Mutational analysis of a nanobody designed against gammaproteobacterial 4a-hydroxytetrahydrobiopterin dehydratase

Target sequence: MQLPTIHESWRLERNATGLARQFSFESYSQTRRFLDALADLSEREGYYPNLNFNRTQVNVGIEADAKTLGSKEYGFAAQTDTLISDRLVDEGE

Starting nanobody (VHH) sequence: QVQLVETGGGLVQPGGSLRLSCTASGFTSSDSLMTWYRQAPGKQRELVAVIFGKRGFTNYTDSVRGRFTISRDNTKNMVYLQMNSLKPEDTAVYYCNVDFSDSWGQGTQVTVSS

In silico complex, binder last:
């Protein structure tokens, strides 16, 4: 019923079956911390998003296993959003 | 300075298999991010597979998912790419990379030809 709030930069993919967001960083150090945090999140949740990335950008794609996006997909997106504010900002760069 | 040596390429028929190896030296971290890229003639170098993280999170470009498997041996600083069900479009020079560095090896040629 209630869907978690996600960042405005998440885009709906064709037929609303997926969510995609590009994350941009100032350095590889920041990019790597995000990737490591995302890997830890994925292990905890048992969900592995599609990734395409380089030294400063990570494109995260979340696909619904069901025919529609639900609270699990929105929940993962919301948790991904927190990785920026919780880990990268606190370490300073 | 990171030094990269790719081996294992060759000529193979469609449907065949190859296993690529990459020896990386000059870096000290067991948690390095390792990638395989490939470059076909006239095309830009593209990401093929990645492995990173403590437990070995892996991901693949869609065109190889289910056919290629990236793995690593941290005790030998080696990364591998097992390529099964090879197709002519897999023909390329394959390169490994560490932490998206600007250091590249010479690559290893994979040719899939009927």
């Amino acid at each position: 019923m209630q869907l978690p709030t996600i960042h405005e930069s998440w885009r709906l993919e064709r037929n609303a079956t997926g969510l995609a967001r590009q994350f941009s960083f100032e350095s590889y150090s920041q990019t790597r911390r995000f990737l490591d945090a995302l890997a830890d999140l994925s292990e905890r949740e048992g969900y592995y998003p599609n990734l395409n990335f380089n030294r400063t950008q990570v494109n995260v794609g979340i696909e619904a296993d069901a025919k529609t996006l639900g609270s699990k997909e929105y929940g993962f997106a919301a948790q991904t959003d927190t990785l920026i504010s919780d880990r990268l900002v606190d370490e300073g760069e | 300075q990171v030094q990269l040596v790719e081996t294992g390429g060759g000529l193979v028929q469609p449907g065949g298999s190859l296993r690529l190896s990459c020896t990386a030296s000059g870096f000290t971290s067991s948690d390095s991010l390792m990638t395989w890229y490939r470059q076909a003639p006239g095309k830009q170098r593209e990401l093929v597979a990645v492995i990173f993280g403590k437990r070995g999170f892996t991901n693949y470009t869609d065109s190889v998912r289910g056919r290629f498997t990236i793995s690593r041996d941290n005790t030998k600083n080696m990364v591998y790419l097992q390529m099964n069900s090879l197709k002519p479009e897999d023909t390329a020079v394959y390169y490994c990379n560490v932490d998206f560095s600007d250091s590249w090896g010479q690559g290893t040629q994979v040719t899939v030809s009927s």

The site on the dehydratase comprises helical residues Y28, R32, L35, D36, A39, D40, S42 and E43, strand residues L51 and F53, and loop residues Y48, P49, N54 and R55. In the starting complex, binder CDR1 lies against target R32 and F53, CDR2 covers the largely nonpolar surface around target L35, A39 and Y48, and CDR3 meets target Y28, R32, F53 and R55. All structures and binding effects are computed estimates, with no experimental test behind them.

Numbering is sequential along each chain and follows no antibody scheme. Mutations are always in the binder, and each design is compared with its parent, the best design up to that point.

Design 1. With D99E included, the binder is predicted to track the parent closely. The longer acid in CDR3 still packs against and hydrogen bonds to target Y28, and keeps the salt bridge to target R32. An added backbone hydrogen bond to target R55 brings no evident advantage, and the starting sequence remains the parent.

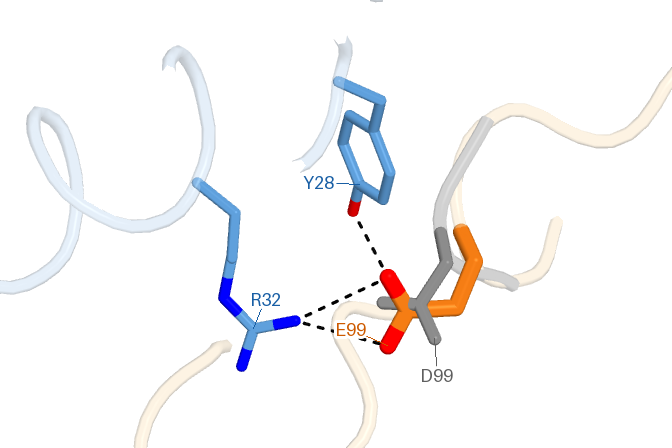
D99E beside target Y28 and R32, with the old side chain in gray, the new one in orange and target residues in blue. In every panel, a dashed line is a polar contact in that particular model; some don't hold up in repeat predictions, and the text doesn't count them.

Design 2. Assuming the binder acquires F52M/D99I, the complex is expected to be far less stable. In the parent, binder F52 rests on target L35 and A39, while binder D99 bonds to target Y28 and R32. The variant has no reliable docked model. Losing the ring, the charge or both could be responsible.

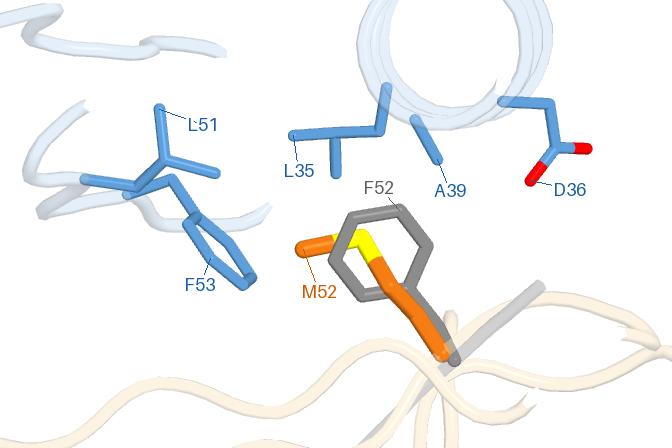
F52M overlaid on the parent's pose, with target L35, D36, A39, L51 and F53.

Design 3. For S32Y/F57M/D99Y, the prediction is much looser binding than the parent's. Binder S32 only grazes target R32, but binder F57 lies against target A39, S42 and Y48, and tyrosine at 99 cannot reproduce the salt bridge to target R32. The latter two changes are the more obvious suspects, although the variant cannot be placed with confidence.

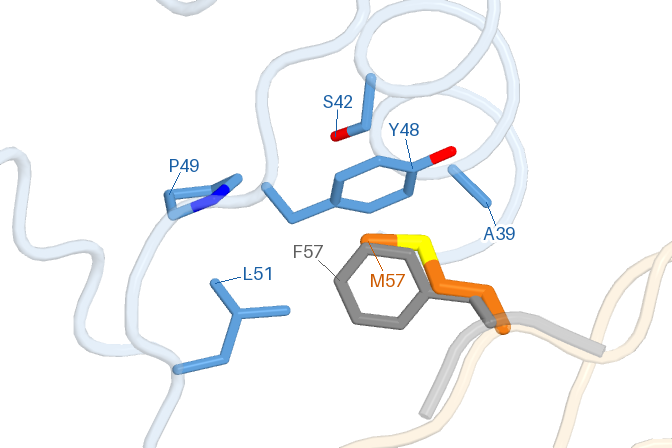
F57M with target A39, S42, Y48, P49 and L51.

Design 4. Modeling suggests that, upon D31G/D99V, the binder loses affinity. Both original residues engage target R32, binder D31 through a backbone hydrogen bond and D99 through its charge. Glycine may loosen CDR1, and valine offers no polar group to target Y28 or R32, but the new pose is too uncertain to check either idea.

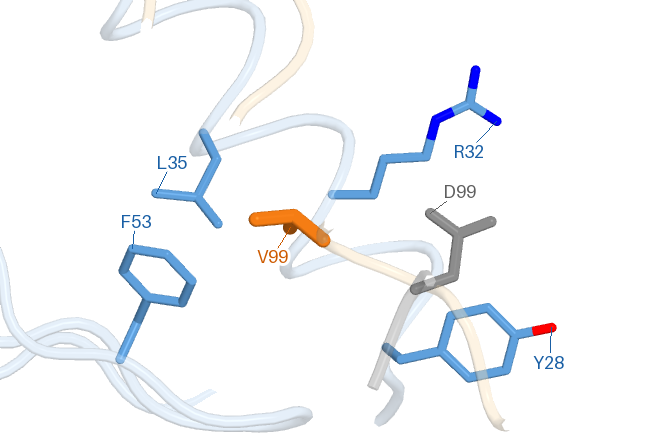
D99V with target Y28, R32, L35 and F53.

Design 5. As long as it carries S32Q/F57W/D102W, the binder is expected to fall far short of the parent. The mutations put a larger ring where binder F57 meets target A39, S42 and Y48, and remove the salt bridge from binder D102 to target R55. No dependable pose emerges, and the three effects cannot be separated.

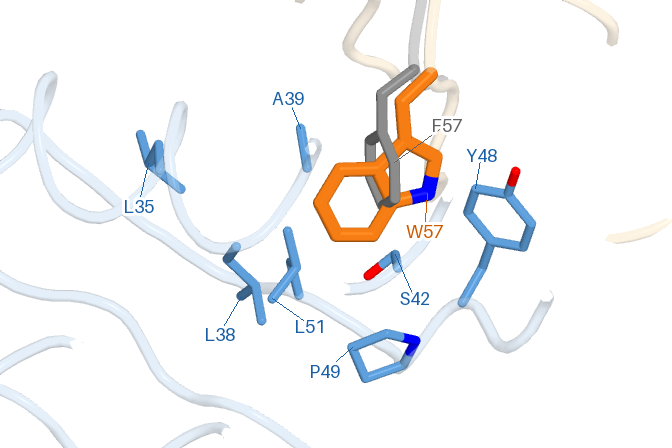
F57W with target L35, A39, S42, Y48 and L51.

Design 6. If the binder takes on F57L/D102Y, the modeled complex is much less stable, and its geometry is unresolved. Leucine keeps position 57 nonpolar but lacks the flat ring that lies against target Y48. The acid paired with target R55 is again removed, so either change may account for the loss.

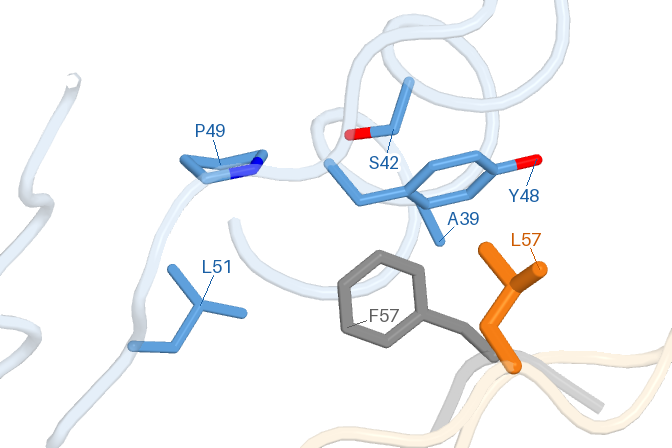
F57L with target A39, S42, Y48, P49 and L51.

Design 7. N59I is flagged as probably binding more tightly than the parent in the model. Binder N59 hydrogen bonds to the backbone of target P49, whereas isoleucine packs against target L51 and F53. Covering these hydrophobic strand residues apparently outweighs that bond and two others that disappear, from binder R65 to target N50 and the backbone bond between binder F100 and target R55. This design becomes the parent.

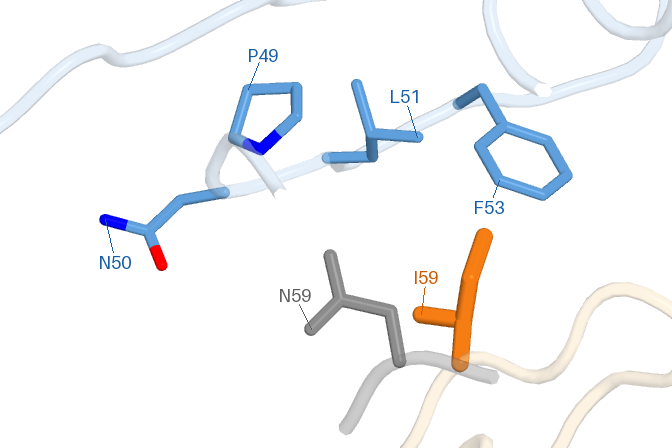
N59I with target P49, N50, L51 and F53.

Design 8. Modeling indicates that G53P lowers affinity. Binder G53 brushes target R32 and D36, and proline keeps only the marginal contact with R32. So small a change in contacts does not explain the result; proline may restrict the CDR2 backbone next to binder F52. Glycine stays.

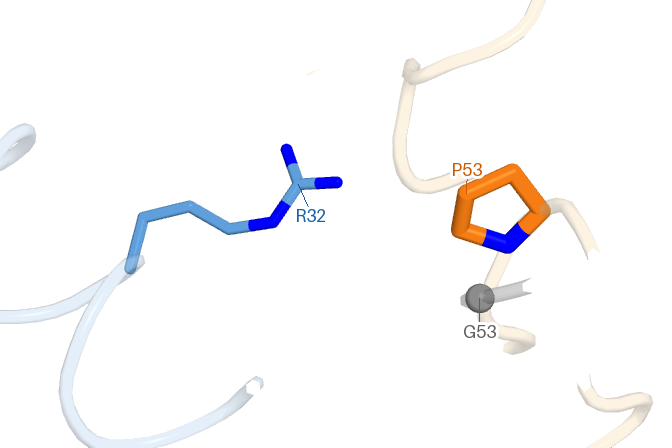
G53P near target R32, with the parent overlaid on the new pose.

Design 9. With D31N/R55K/D99E included, the binder is predicted to outbind the parent. In the parent, binder D31 forms a salt bridge with target R32 but also sits near the like charge of target D36. Asparagine gives up the bridge and avoids the repulsion while keeping the backbone hydrogen bond. Binder K55 still touches target E43, though without the former salt bridge, and binder E99 keeps the contacts of D99. Elsewhere, binder F52 gains target L51 and F53, binder F57 gains target P49, and binder F100 loses target N54. Fuller CDR2 packing may underlie the gain, and all three mutations are carried forward.

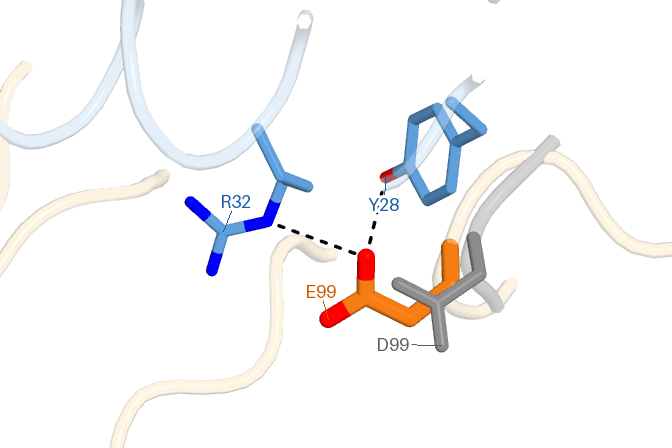
D99E with target Y28 and R32.

Design 10. Assuming the binder acquires F52I, the complex is predicted to be far less stable. Binder F52 now spans target L35 and A39 on the helix and L51 and F53 on the strand. Isoleucine yields no trustworthy pose, which suggests that hydrophobicity alone is insufficient and that the reach and flat shape of the ring matter.

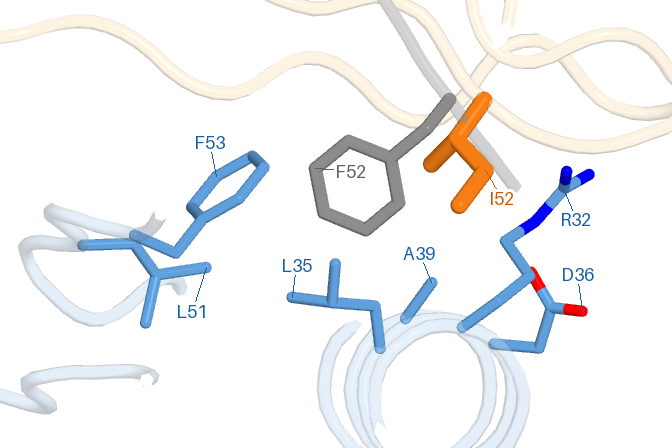
F52I with target R32, L35, D36, A39, L51 and F53.

Design 11. For F52L/E99Y/F100S, computed binding is much looser than the parent's. The mutations remove the ring at 52, the acid facing target R32, and the CDR3 ring that lies on target Y28, F53 and R55. With three central contacts altered and no settled pose, the loss cannot be assigned to any one.

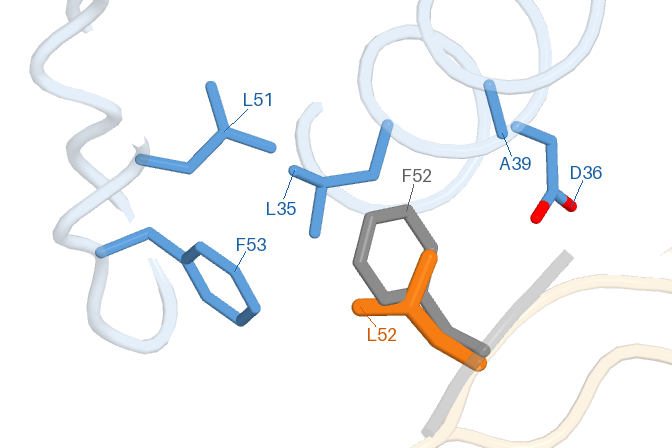
F52L overlaid on the parent's pose, with target L35, D36, A39, L51 and F53.

Design 12. Modeling suggests that, upon the reversion E99D, the binder loses affinity. Aspartate makes the same kinds of contact with target Y28, R32 and R55. However, binder F52 loses target L51 and binder F57 loses target P49, while binder F100 regains target N54. The longer glutamate may let CDR2 seat more fully, and it is retained. Since D99E is neutral in design 1, its benefit seems to depend on the accompanying mutations.

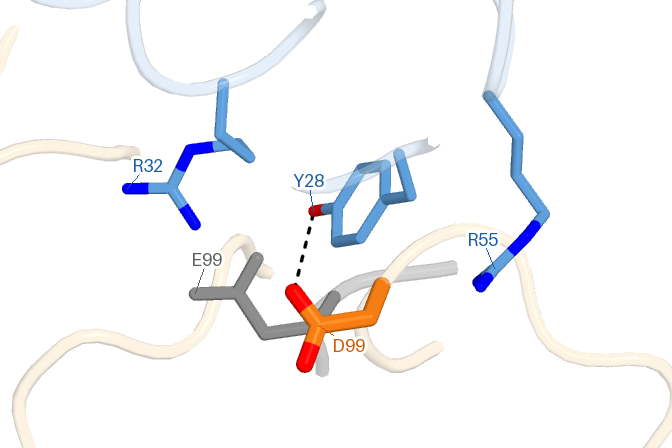
E99D with target Y28, R32 and R55.

Design 13. As long as M34Y/K54R is present, the binder is expected to bind more strongly than the parent. Binder K54 scarcely reaches target D40, whereas arginine, with its broad guanidinium group, forms a salt bridge to it. Position 34 has no steady target contact before or after. The bridge is the likelier explanation, though an indirect effect of tyrosine is not excluded. Both mutations pass into the new parent.

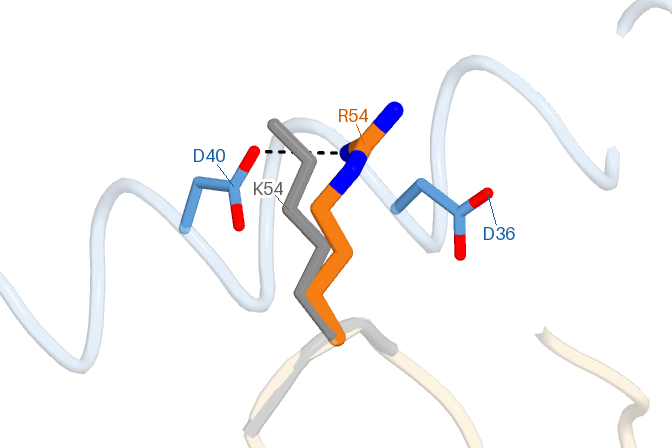
K54R with target D36 and D40.

Design 14. If the binder reverts through I59N, the complex is predicted to be less stable. Asparagine touches target L51 and hydrogen bonds to its backbone, but neither it nor binder L33 now packs against target F53. As in design 7, nonpolar coverage of this strand seems worth more than a hydrogen bond, and isoleucine is kept.

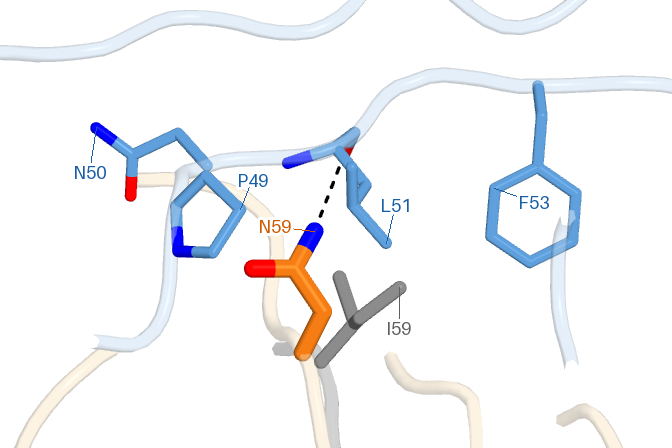
I59N with target P49, N50, L51 and F53.

Design 15. L33T/F100V/S101G is flagged by the model as probably binding far more loosely. Binder L33 and F100 both contact target F53, with L33 also meeting target R32 and F100 meeting target Y28 and R55. Smaller side chains would plausibly leave gaps there, and glycine in place of the peripheral S101 could make CDR3 more flexible. No reliable pose is available to distinguish these effects.

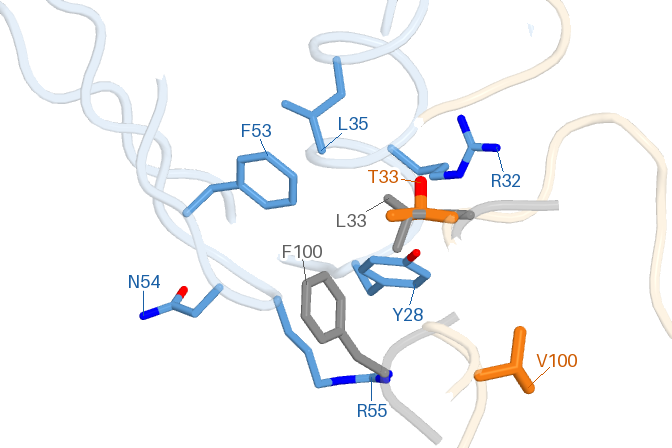
F100V and L33T overlaid on the parent's pose, with target Y28, R32, L35, F53, N54 and R55.

Design 16. Modeling indicates that, upon N31D/F57Y/F100W, affinity drops sharply. Yet binder D31 keeps the backbone bond to target R32, binder Y57 hydrogen bonds to the backbone of target P49, and binder W100 adds target N54 to the contacts of F100. Binder L33 does lose target F53, but the contacts hardly explain so large a drop. Restored negative charge near target D36 and the bulk of tryptophan are possible causes.

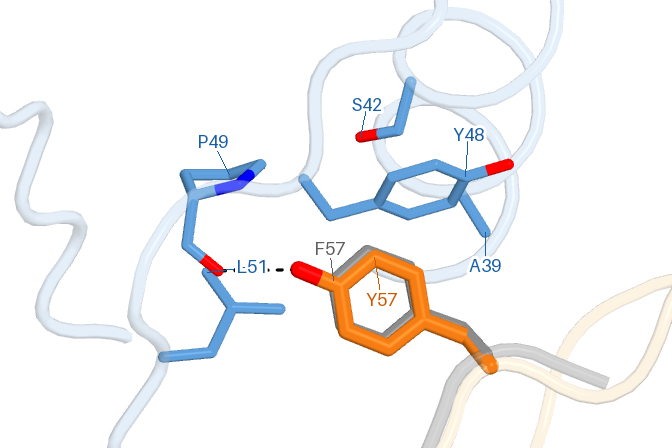
F57Y with target A39, S42, Y48, P49 and L51.

Design 17. With S32D/F52H/R54E included, the binder is predicted to underperform the parent by a wide margin. Histidine brings a polar ring to the hydrophobic patch under binder F52, glutamate replaces the partner of target D40 with a like charge, and aspartate adds charge near target R32. The first two look chemically unsuitable, but the variant's placement is too uncertain to tell.

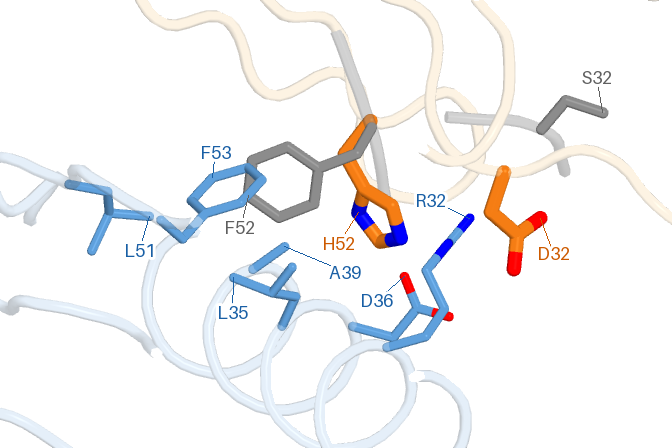
F52H and S32D overlaid on the parent's pose, with target R32, L35, D36, A39, L51 and F53.

Design 18. Assuming the binder acquires F57Y alone, the complex is expected to be about as stable as before. The ring still lies against target A39, S42, Y48 and L51, and packing against target P49 gives way to a hydrogen bond with its backbone. This points to N31D, F100W or the combination of mutations as the source of the loss in design 16. The parent is unchanged.

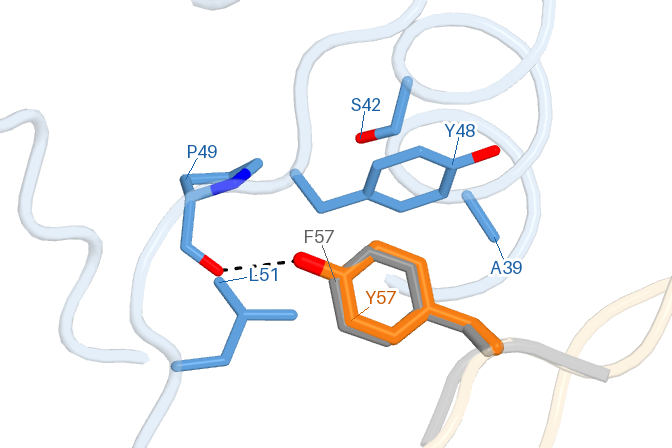
F57Y with target A39, S42, Y48, P49 and L51.

Design 19. For F100D, the prediction is much weaker binding, with no well-defined pose. Although target R55 is close enough to suggest a charge pair, aspartate cannot replace the ring's packing against target Y28, F53 and R55. This part of the site appears to need nonpolar surface more than a complementary charge.

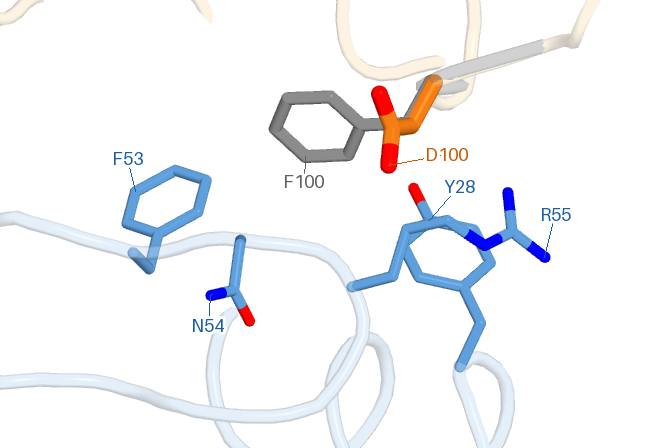
F100D overlaid on the parent's pose, with target Y28, F53, N54 and R55.

The best design overall is design 13, which carries D31N/M34Y/K54R/R55K/N59I/D99E. It is predicted to bind far better than the starting nanobody, and its interface is modeled with confidence.

Final sequence: QVQLVETGGGLVQPGGSLRLSCTASGFTSSNSLYTWYRQAPGKQRELVAVIFGRKGFTIYTDSVRGRFTISRDNTKNMVYLQMNSLKPEDTAVYYCNVEFSDSWGQGTQVTVSS

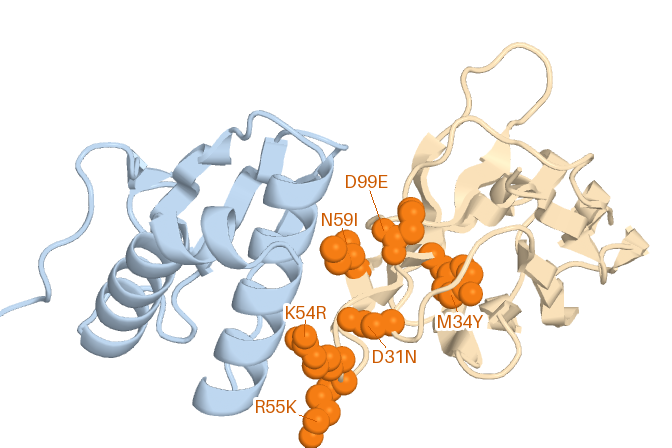
The whole final complex, with the target in pale blue, the binder in pale orange and side chains that differ from the start as orange spheres.

The predictions favor a binder that covers the hydrophobic surface between the target's helix and strand. Phenylalanine at binder position 52 spans target L35, A39, L51 and F53, and phenylalanine or tyrosine at 57 fits beside target Y48. Isoleucine at 59 is preferred to asparagine over target L51 and F53. Binder L33, V50 and F100 complete the packing around target F53, with F100 also reaching target Y28 and R55.

Around this core, the models favor an acid at binder position 99 for target Y28 and R32, with glutamate preferred in the later background. Arginine at 54, facing target D40, and neutral asparagine at 31, near target R32 and D36, belong to improved designs, though neither is tested alone. The clearest changes to avoid are isoleucine at 52, proline at 53 and aspartate at 100. Removing the acid at 99 or 102, or placing methionine, leucine or tryptophan at 57, is also disfavored, but that evidence comes only from combined mutations.